# Mutations at the interface of a nanobody and a T9SS sorting domain

The target, from a T9SS type A sorting domain-containing protein of Fulvivirga kasyanovii: KSGELSVFPNPTSGVLNIKQDGRFSRITIYNLMGQVVLAKDIVFQNEVVMLSFLQPGQYILELTGKSESVKLNIQKHR

The starting nanobody: QVQLQESGGGLVQAGGSLRVSCAASGRTISDYNMAWFRQAPGKEREFLAAMLTSGIKVYGDSVRGRFTISRDYAKNSVDLQLDGLRPEDTAVYYCAAARGQFLTLRARGFDYWGQGTQVTVSS

Backbone model:
């Protein structure tokens, strides 16, 4: 049965929640220059990622599974 | 290859509901990641929701909890139920499709587009 992927809040002030059905095992966050600013393995269906160290701006969040990936925009505000 | 046609737009009062539908022809929707975007005047297209080929549903945070994506294989369509509508939801709603396992949930990540359906939410 199909699951759901949710990433919130977006915009975020420094806390990012990731809910998923276990198909993704890694997150990578890039700045707009393509540089990796965070990479983390995820093992739980509900993960909390702390981004307070990042400067405000736009970022790309990539979720990677065994044979698939999804990229989405994240806006970090103050 | 795949051709998309949106329908179901219209005028609705704040707090109301509307269902927009994306009928696909030429190919079955099961072969595509299907998504809904919207564009208000002067703004970039905003990602709303996607149904991945794997069956995973993804929602943009601005609409999470209010919008629900579903697919109807008999009608070869992907629908978006719009609940709790607000005036800021006023926009042209677009259906989009992309093949593959490596998807970017931005407008540039999708190859096929419908012409859009207008949703207007009055206060």
């Amino acid at each position: 049965k199909s699951g759901e992927l949710s990433v919130f809040p977006n915009p975020t002030s420094g806390v990012l929640n990731i809910k998923q059905d276990g198909r993704f095992s890694r997150i990578t966050i890039y700045n707009l220059m393509g540089q990796v600013v965070l990479a983390k393995d995820i093992v739980f269906q509900n993960e909390v990622v702390m981004l307070s160290f990042l400067q405000p701006g736009q970022y790309i969040l990539e979720l990677t599974g065994k044979s698939e990936s999804v990229k989405l925009n994240i806006q970090k505000h103050r | 290859q795949v051709q998309l046609q949106e329908s179901g737009g219209g005028l609705v009062q704040a707090g109301g509901s509307l269902r927009v539908s994306c009928a696909a022809s030429g190919r079955t929707i099961s072969d595509y990641n299907m998504a809904w975007f919207r564009q208000a005047p002067g703004k970039e297209r905003e990602f709303l929701a996607a149904m991945l080929t794997s069956g995973i549903k993804v929602y943009g945070d601005s609409v999470r909890g209010r919008f629900t994506i579903s697919r109807d294989y008999a009608k070869n369509s992907v629908d978006l139920q719009l609940d709790g509508l607000r005036p800021e939801d006023t926009a042209v709603y677009y259906c989009a499709a992309a093949r593959g396992q490596f998807l970017t949930l931005r407008a540039r990540g999708f190859d096929y587009w419908g012409q859009g359906t207008q949703v207007t939410v009055s206060s």

The site centers on two target strands, Gly3 to Phe8 and Ser69 to Asn73, with neighboring loop residues including Arg23, Phe24 and Glu68. The binder's CDR2 forms backbone hydrogen bonds with the first strand, and its CDR3 with the second. Numbering is sequential along each chain and follows no antibody scheme. All structures and binding effects here are computational predictions, not measurements.

Each mutant is made from the running best, initially the starting nanobody, and compared with it. Mutated residues always belong to the binder, and their contact partners to the target.

## Leu52 to Thr

Leu52, in CDR2, only grazes Val70. With Thr here, the binder likely ranks below the running best. No reliable pose emerges, which so faint a contact does not explain.

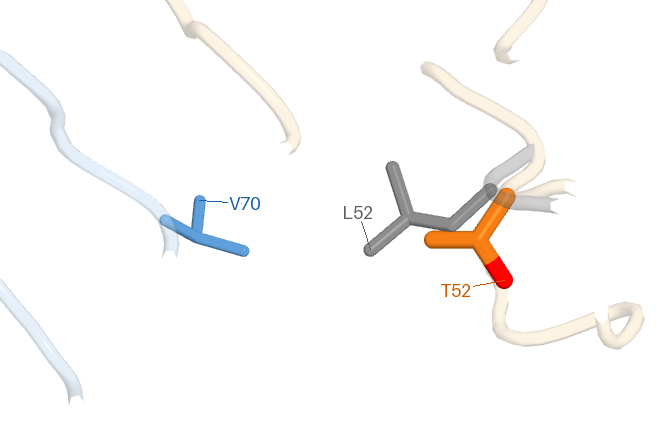
Leu52 to Thr near Val70, superposed on the earlier pose, with the old side chain gray, the new one orange and target residues blue. Here and below, any dashes link polar atoms that lie close in one sampled model; the text counts only contacts that most of the models share.

## Ile56 to Arg and Lys57 to Gln

In CDR2, Ile56 rests against Arg23 and Phe24, while the Lys57 backbone pairs with Gly3 and Leu5. This mutant is predicted to be a far worse binder. Its placement is uncertain; a positive charge beside Arg23 may be unfavorable, though either mutation could be responsible.

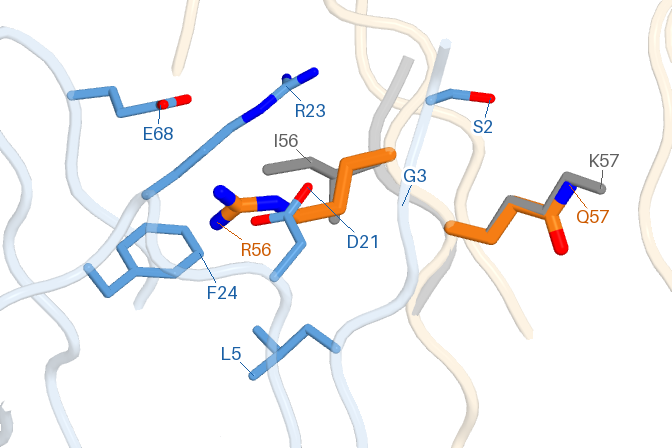
Ile56 to Arg and Lys57 to Gln on the earlier pose, near Gly3, Leu5, Arg23 and Phe24.

## Gly55 to Asn, Lys57 to Tyr and Arg106 to Asn

Gly55 brushes Ser2, Gly3 and Arg23, Lys57 pairs with the first strand, and Arg106 in CDR3 lies against Asn73. The triple mutant may well bind far less tightly in the model. It has no dependable pose from which to assign a cause.

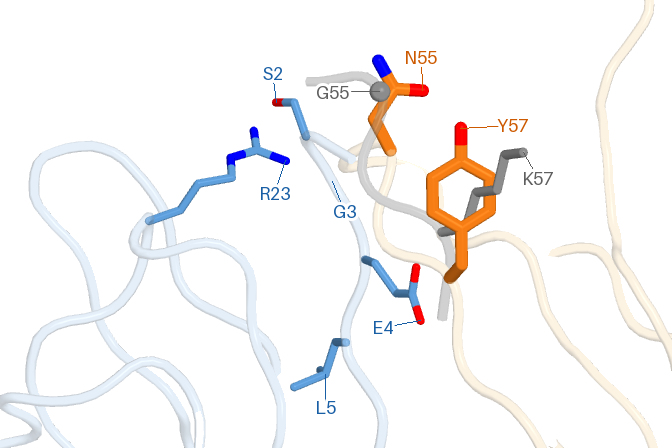
Lys57 to Tyr and Gly55 to Asn, with target residues Ser2 to Leu5 and Arg23.

## Gln101 to Arg

Gln101, in CDR3, contacts Glu68 and pairs with the Ser69 backbone. The modeled complex suggests that Arg tightens binding. It keeps both contacts and also reaches Ser67, so its length and a charge complementary to Glu68 probably suit this loop. The mutant becomes the running best.

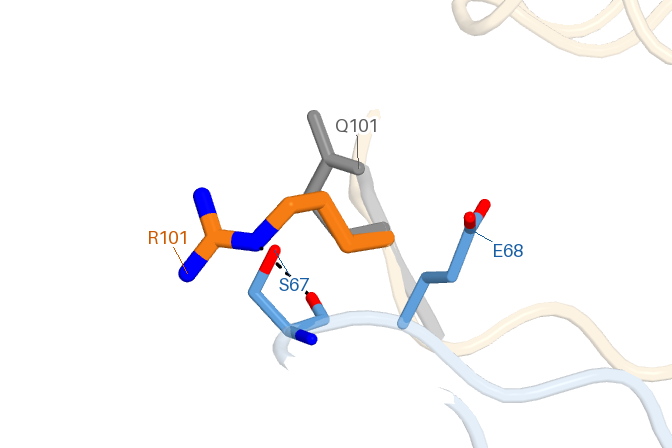
Gln101 to Arg beside Ser67 and Glu68.

## Arg101 to Lys and Leu105 to Val

Arg101 lies along Ser67 to Ser69. Leu105, also in CDR3, packs against Val70 and Leu72 and pairs with the Lys71 backbone. With both mutations, the binder likely ranks lower. Lys101 scarcely meets its partners, and Val105 holds Lys71 and Leu72 but loses Val70. Shorter reach at either position could account for the decline.

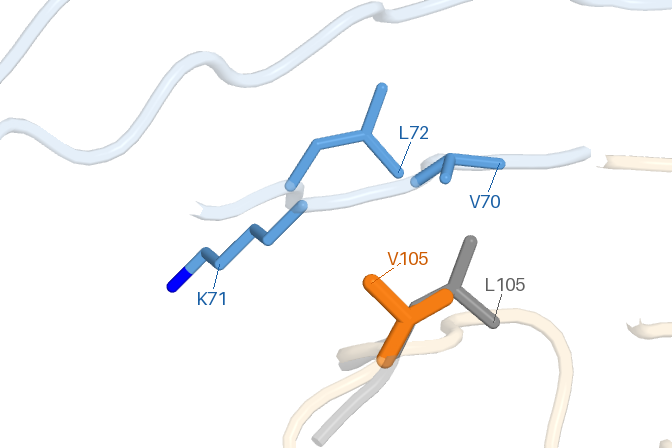
Leu105 to Val beside Val70, Lys71 and Leu72.

## Ser54 to Gly

Ser54, in CDR2, hydrogen-bonds to Arg23 and Glu68. The prediction for Gly is weaker binding. Although Thr53 picks up a backbone hydrogen bond to Arg23, Gly54 makes only passing contact, suggesting that the serine hydroxyl is useful between these charged residues.

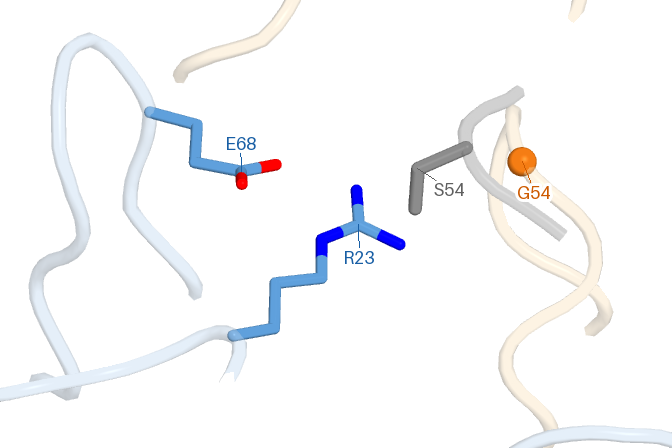
Ser54 to Gly near Arg23 and Glu68.

## Leu103 to Gly

Leu103, in CDR3, forms backbone hydrogen bonds with Ser69 and Lys71. Taken alone, this mutation may well weaken predicted binding. Those bonds survive, but the one between Arg101 and Ser69 disappears. Glycine's flexibility may unsettle the pairing.

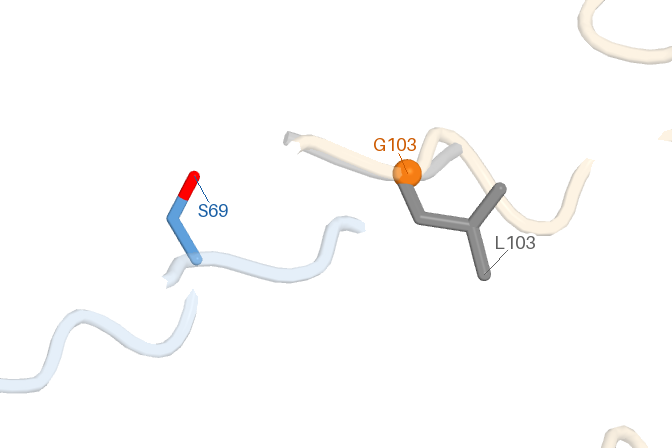
Leu103 to Gly beside Ser69.

## Leu103 to Ala and Leu105 to Ile

Both leucines pair with the second strand, and Leu105 also covers Val70 and Leu72. Modeling suggests that this combination greatly loosens binding. No convincing pose is found; lost bulk at 103 or altered branching at 105 might disturb the fit.

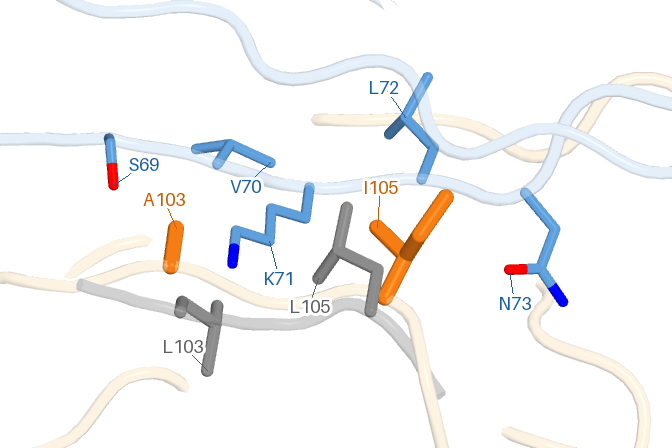
Leu103 to Ala and Leu105 to Ile on the earlier pose, along Ser69 to Asn73.

## Ser54 to Gly and Arg101 to Pro

Ser54 bridges Arg23 and Glu68, and Arg101 pairs with Ser69. With these mutations, the binder likely ranks far below the running best, and its pose is unresolved. Gly54 alone costs less, implicating proline, which lacks an amide hydrogen and fits strand pairing poorly.

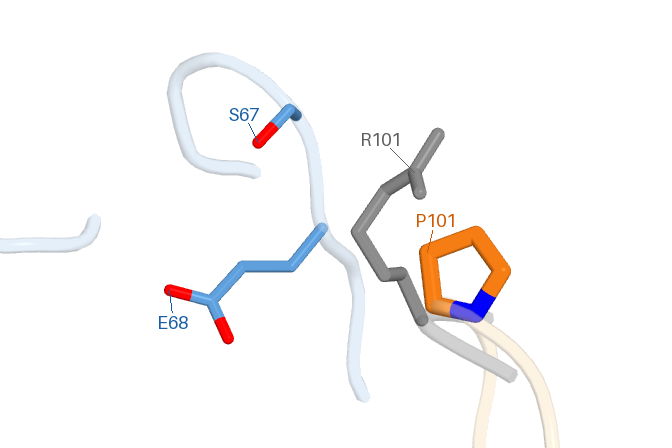
Arg101 to Pro on the earlier pose, near Ser67 and Glu68.

## Gly55 to Lys and Ile56 to Leu

Gly55 skims Gly3 and Arg23, while Ile56 contacts Arg23 and Phe24. This mutant is predicted to be a far better binder. Lys55 meets Ser2, and Leu56 adds Gly3, Glu4 and Leu5 to the earlier contacts. Leucine's more distant branch may fill the space between strand and loop better, although this pair cannot apportion credit. Both mutations are carried forward.

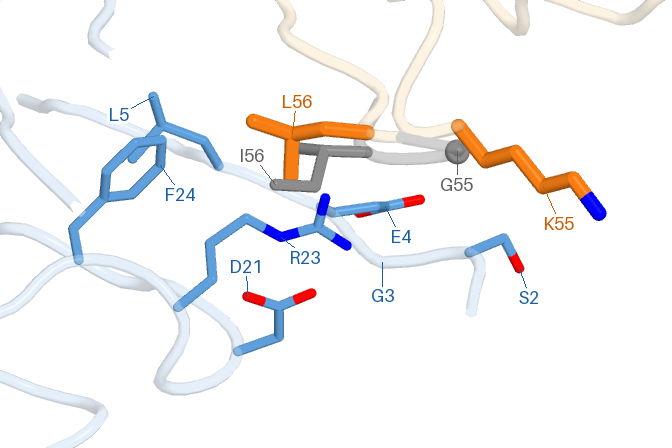
Ile56 to Leu and Gly55 to Lys, with Ser2 to Leu5, Arg23 and Phe24.

## Arg101 to His and Leu103 to Arg

Arg101 now also hydrogen-bonds to Ser67, and Leu103 pairs with Ser69 and Lys71. The double mutant may well bind much more weakly in the model. His101 makes no lasting contact, and Arg103 still hydrogen-bonds to Ser69 but pairs only with Lys71. This end of CDR3 appears to lose its anchorage.

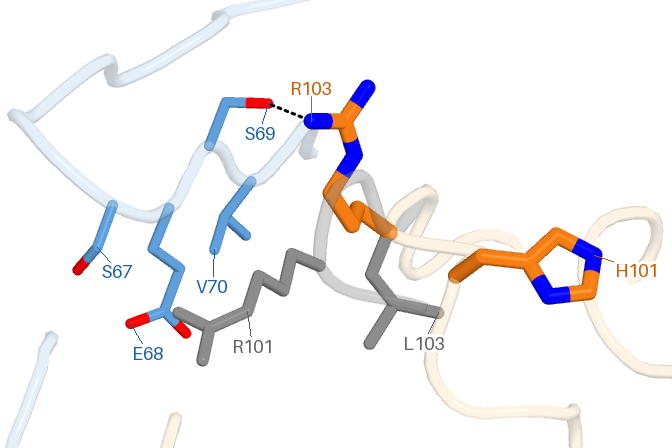
Leu103 to Arg and Arg101 to His along Ser67 to Val70.

## Ile29 to Val, Thr104 to Trp and Arg106 to Asn

Ile29, in CDR1, has no stable target contact. In CDR3, Thr104 rests on Lys71 and Arg106 just reaches Ile60. The modeled complex suggests that these mutations tighten binding. Trp104 spreads over Ile60, Lys71 and Asn73 and hydrogen-bonds to Asn73, whereas Val29 stays clear and Asn106 only grazes Asn73. The broad indole ring is a plausible cause, though it is not tested alone. All three are retained.

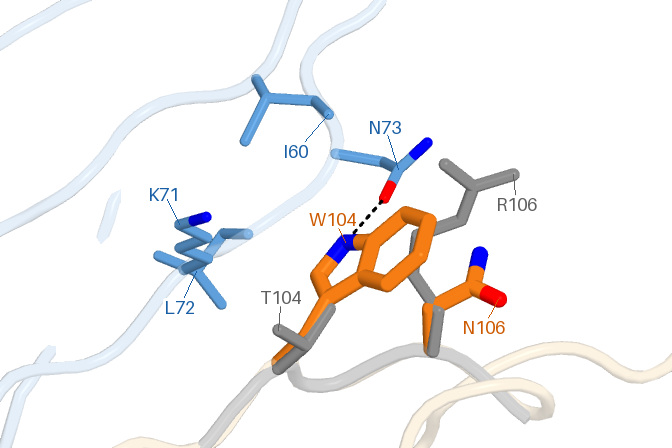
Thr104 to Trp and Arg106 to Asn beside Ile60 and Lys71 to Asn73.

## Lys55 to Gly

Lys55 lies against Ser2. With Gly restored, the binder likely ranks alongside the running best, which keeps Lys55. Gly55 only brushes Ser2 and Gly3, and Ser54 loses its backbone bond to Arg23. The neutral result points to Leu56 as the main source of the earlier CDR2 gain.

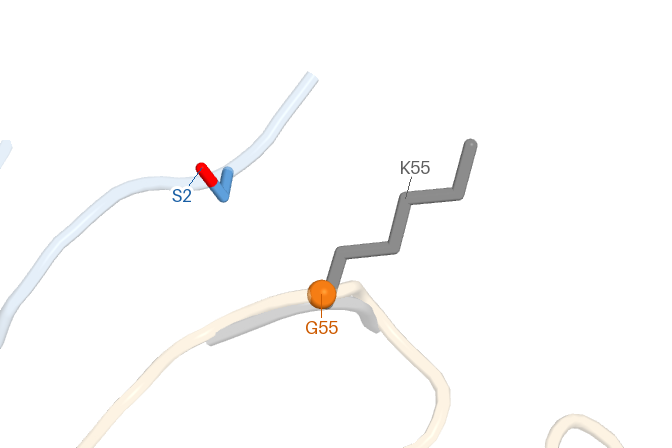
Lys55 to Gly near Ser2.

## Leu56 to Asp

Leu56 sits among Gly3, Glu4, Leu5, Arg23 and Phe24. The prediction for Asp is far weaker binding. No credible pose remains, probably because a short carboxylate cannot replace nonpolar packing against Leu5 and Phe24, even with Arg23 nearby.

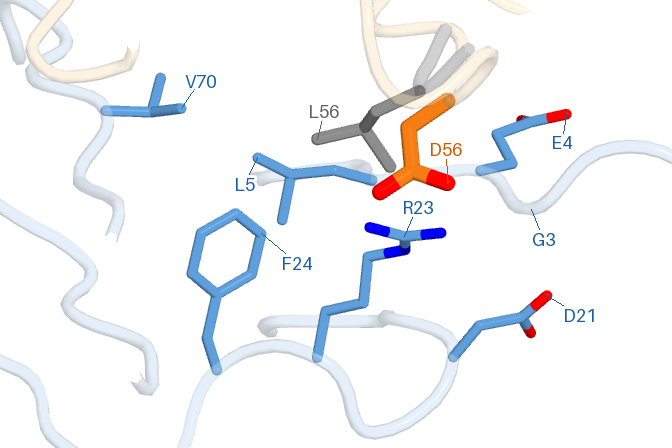
Leu56 to Asp among Gly3 to Leu5, Asp21, Arg23 and Phe24.

## Phe102 to His and Asn106 to Val

In CDR3, Phe102 makes marginal contact with Ser69, as does Asn106 with Asn73. This mutant may well bind more tightly in the model. His102 packs against Glu68 and hydrogen-bonds to Ser69, Val106 settles on Asn73, and Tyr59 gains a backbone bond to Leu5. A polar ring plausibly suits this polar patch, but either mutation may contribute. Both enter the running best.

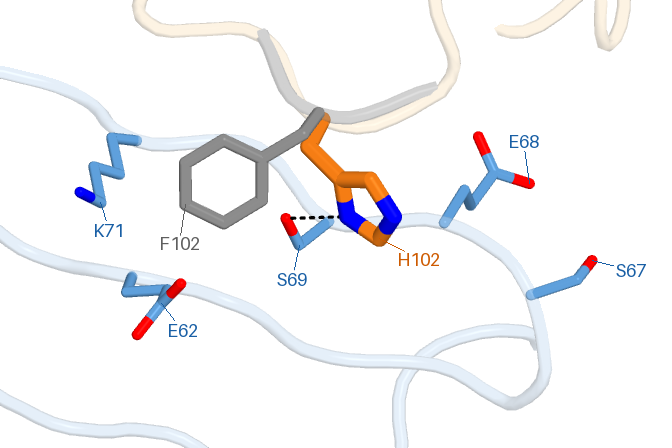
Phe102 to His with Glu62, Ser67 to Ser69 and Lys71.

## His102 to Tyr, Leu103 to Ile and Leu105 to Tyr

His102 engages Glu68 and Ser69, Leu103 pairs with Ser69 and Lys71, and Leu105 covers Val70 and Leu72. Modeling suggests that the three mutations sharply loosen binding. Tyr102 shifts to Lys71, Tyr105 retains only glancing contacts, and positions 101 and 103 both lose their pairing with Ser69. The larger rings may push CDR3 out of place.

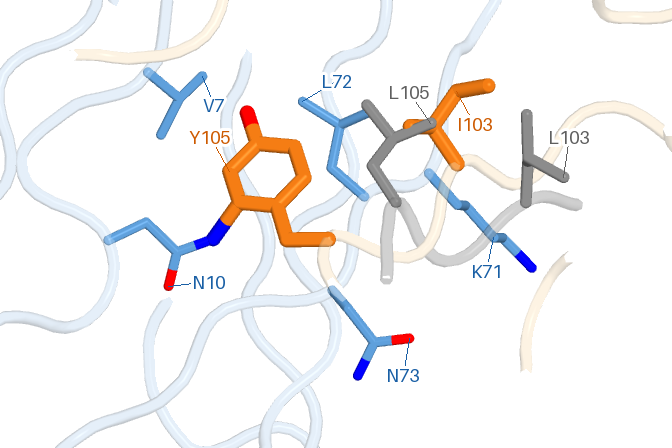
Leu105 to Tyr and Leu103 to Ile, with the old binder superposed on the new pose, near Val7, Asn10 and Lys71 to Asn73.

## Leu105 to Asp

Leu105 combines packing on Val70 and Leu72 with a backbone bond to Lys71. With Asp here, the binder likely ranks far lower. Only a faint contact with Lys71 remains, and even Ser54 loses its bonds to Arg23. A charge against this hydrophobic surface probably shifts the whole binder.

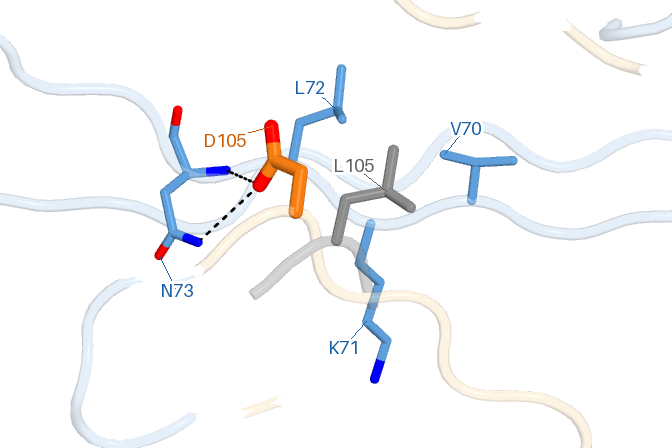
Leu105 to Asp beside Val70 to Asn73.

## Ser54 to Tyr, Lys55 to Arg and Leu56 to Arg

Ser54 bonds to Arg23 and Glu68, Lys55 now rests on Lys1, and Leu56 spans the first strand and the Arg23 loop. This mutant is predicted to be a worse binder. Tyr54 loses serine's hydrogen bonds, and Arg55 contacts Ser2. Arg56 forms salt bridges with Asp21 and Glu68, but approaches the like charge of Arg23 and gives up Gly3 and Glu4. The bridges apparently do not repay these losses.

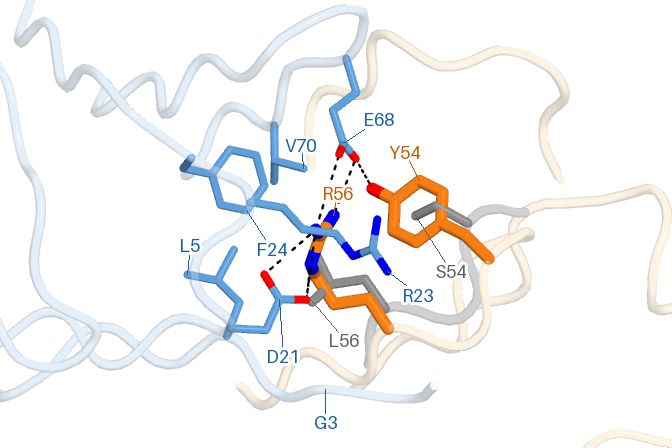
Leu56 to Arg and Ser54 to Tyr among Leu5, Asp21, Arg23, Phe24 and Glu68.

## The final design

The overall best is the mutant that introduces His102 and Val106: QVQLQESGGGLVQAGGSLRVSCAASGRTVSDYNMAWFRQAPGKEREFLAAMLTSKLKVYGDSVRGRFTISRDYAKNSVDLQLDGLRPEDTAVYYCAAARGRHLWLVARGFDYWGQGTQVTVSS

It also carries Val29, Lys55, Leu56, Arg101 and Trp104. It is predicted to bind far better than the starting nanobody, with a confidently modeled interface.

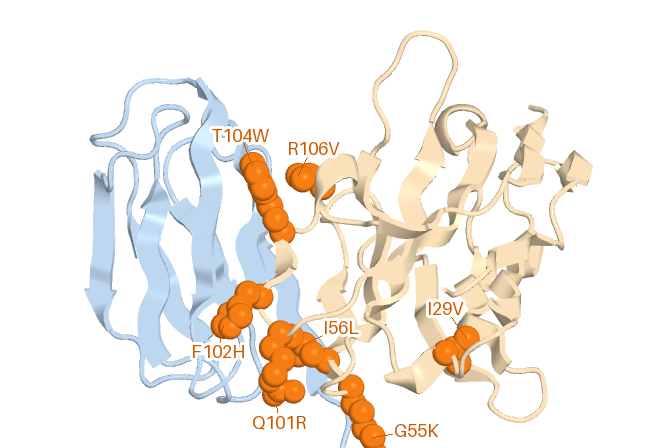
The final complex, with the target pale blue, the binder pale orange and side chains that differ from the start as orange spheres.

## What the target wants from a binder

The predictions favor backbone pairing with both target strands: binder positions 57 and 59 with Gly3 and Leu5, and positions 101, 103 and 105 with Ser69 and Lys71. Framework residues Asp61 and Arg64 extend the interface around Phe8.

Among side chains, they favor leucine at 56 against Leu5 and Phe24, and at 105 against Val70 and Leu72. Near Glu68 they prefer a small hydroxyl at 54 and the long, positive arginine at 101. Trp104, His102 and Val106 appear well suited, though each is supported only in combination, and position 55 accepts Lys or Gly.

The predictions disfavor aspartate at 56 or 105, glycine at 54 or 103, and threonine at 52. Combinations that place Arg at 56, replace Arg101 or reshape Leu105 also fare poorly, so new contacts seem most useful when they leave the strand pairing and both leucine anchors intact.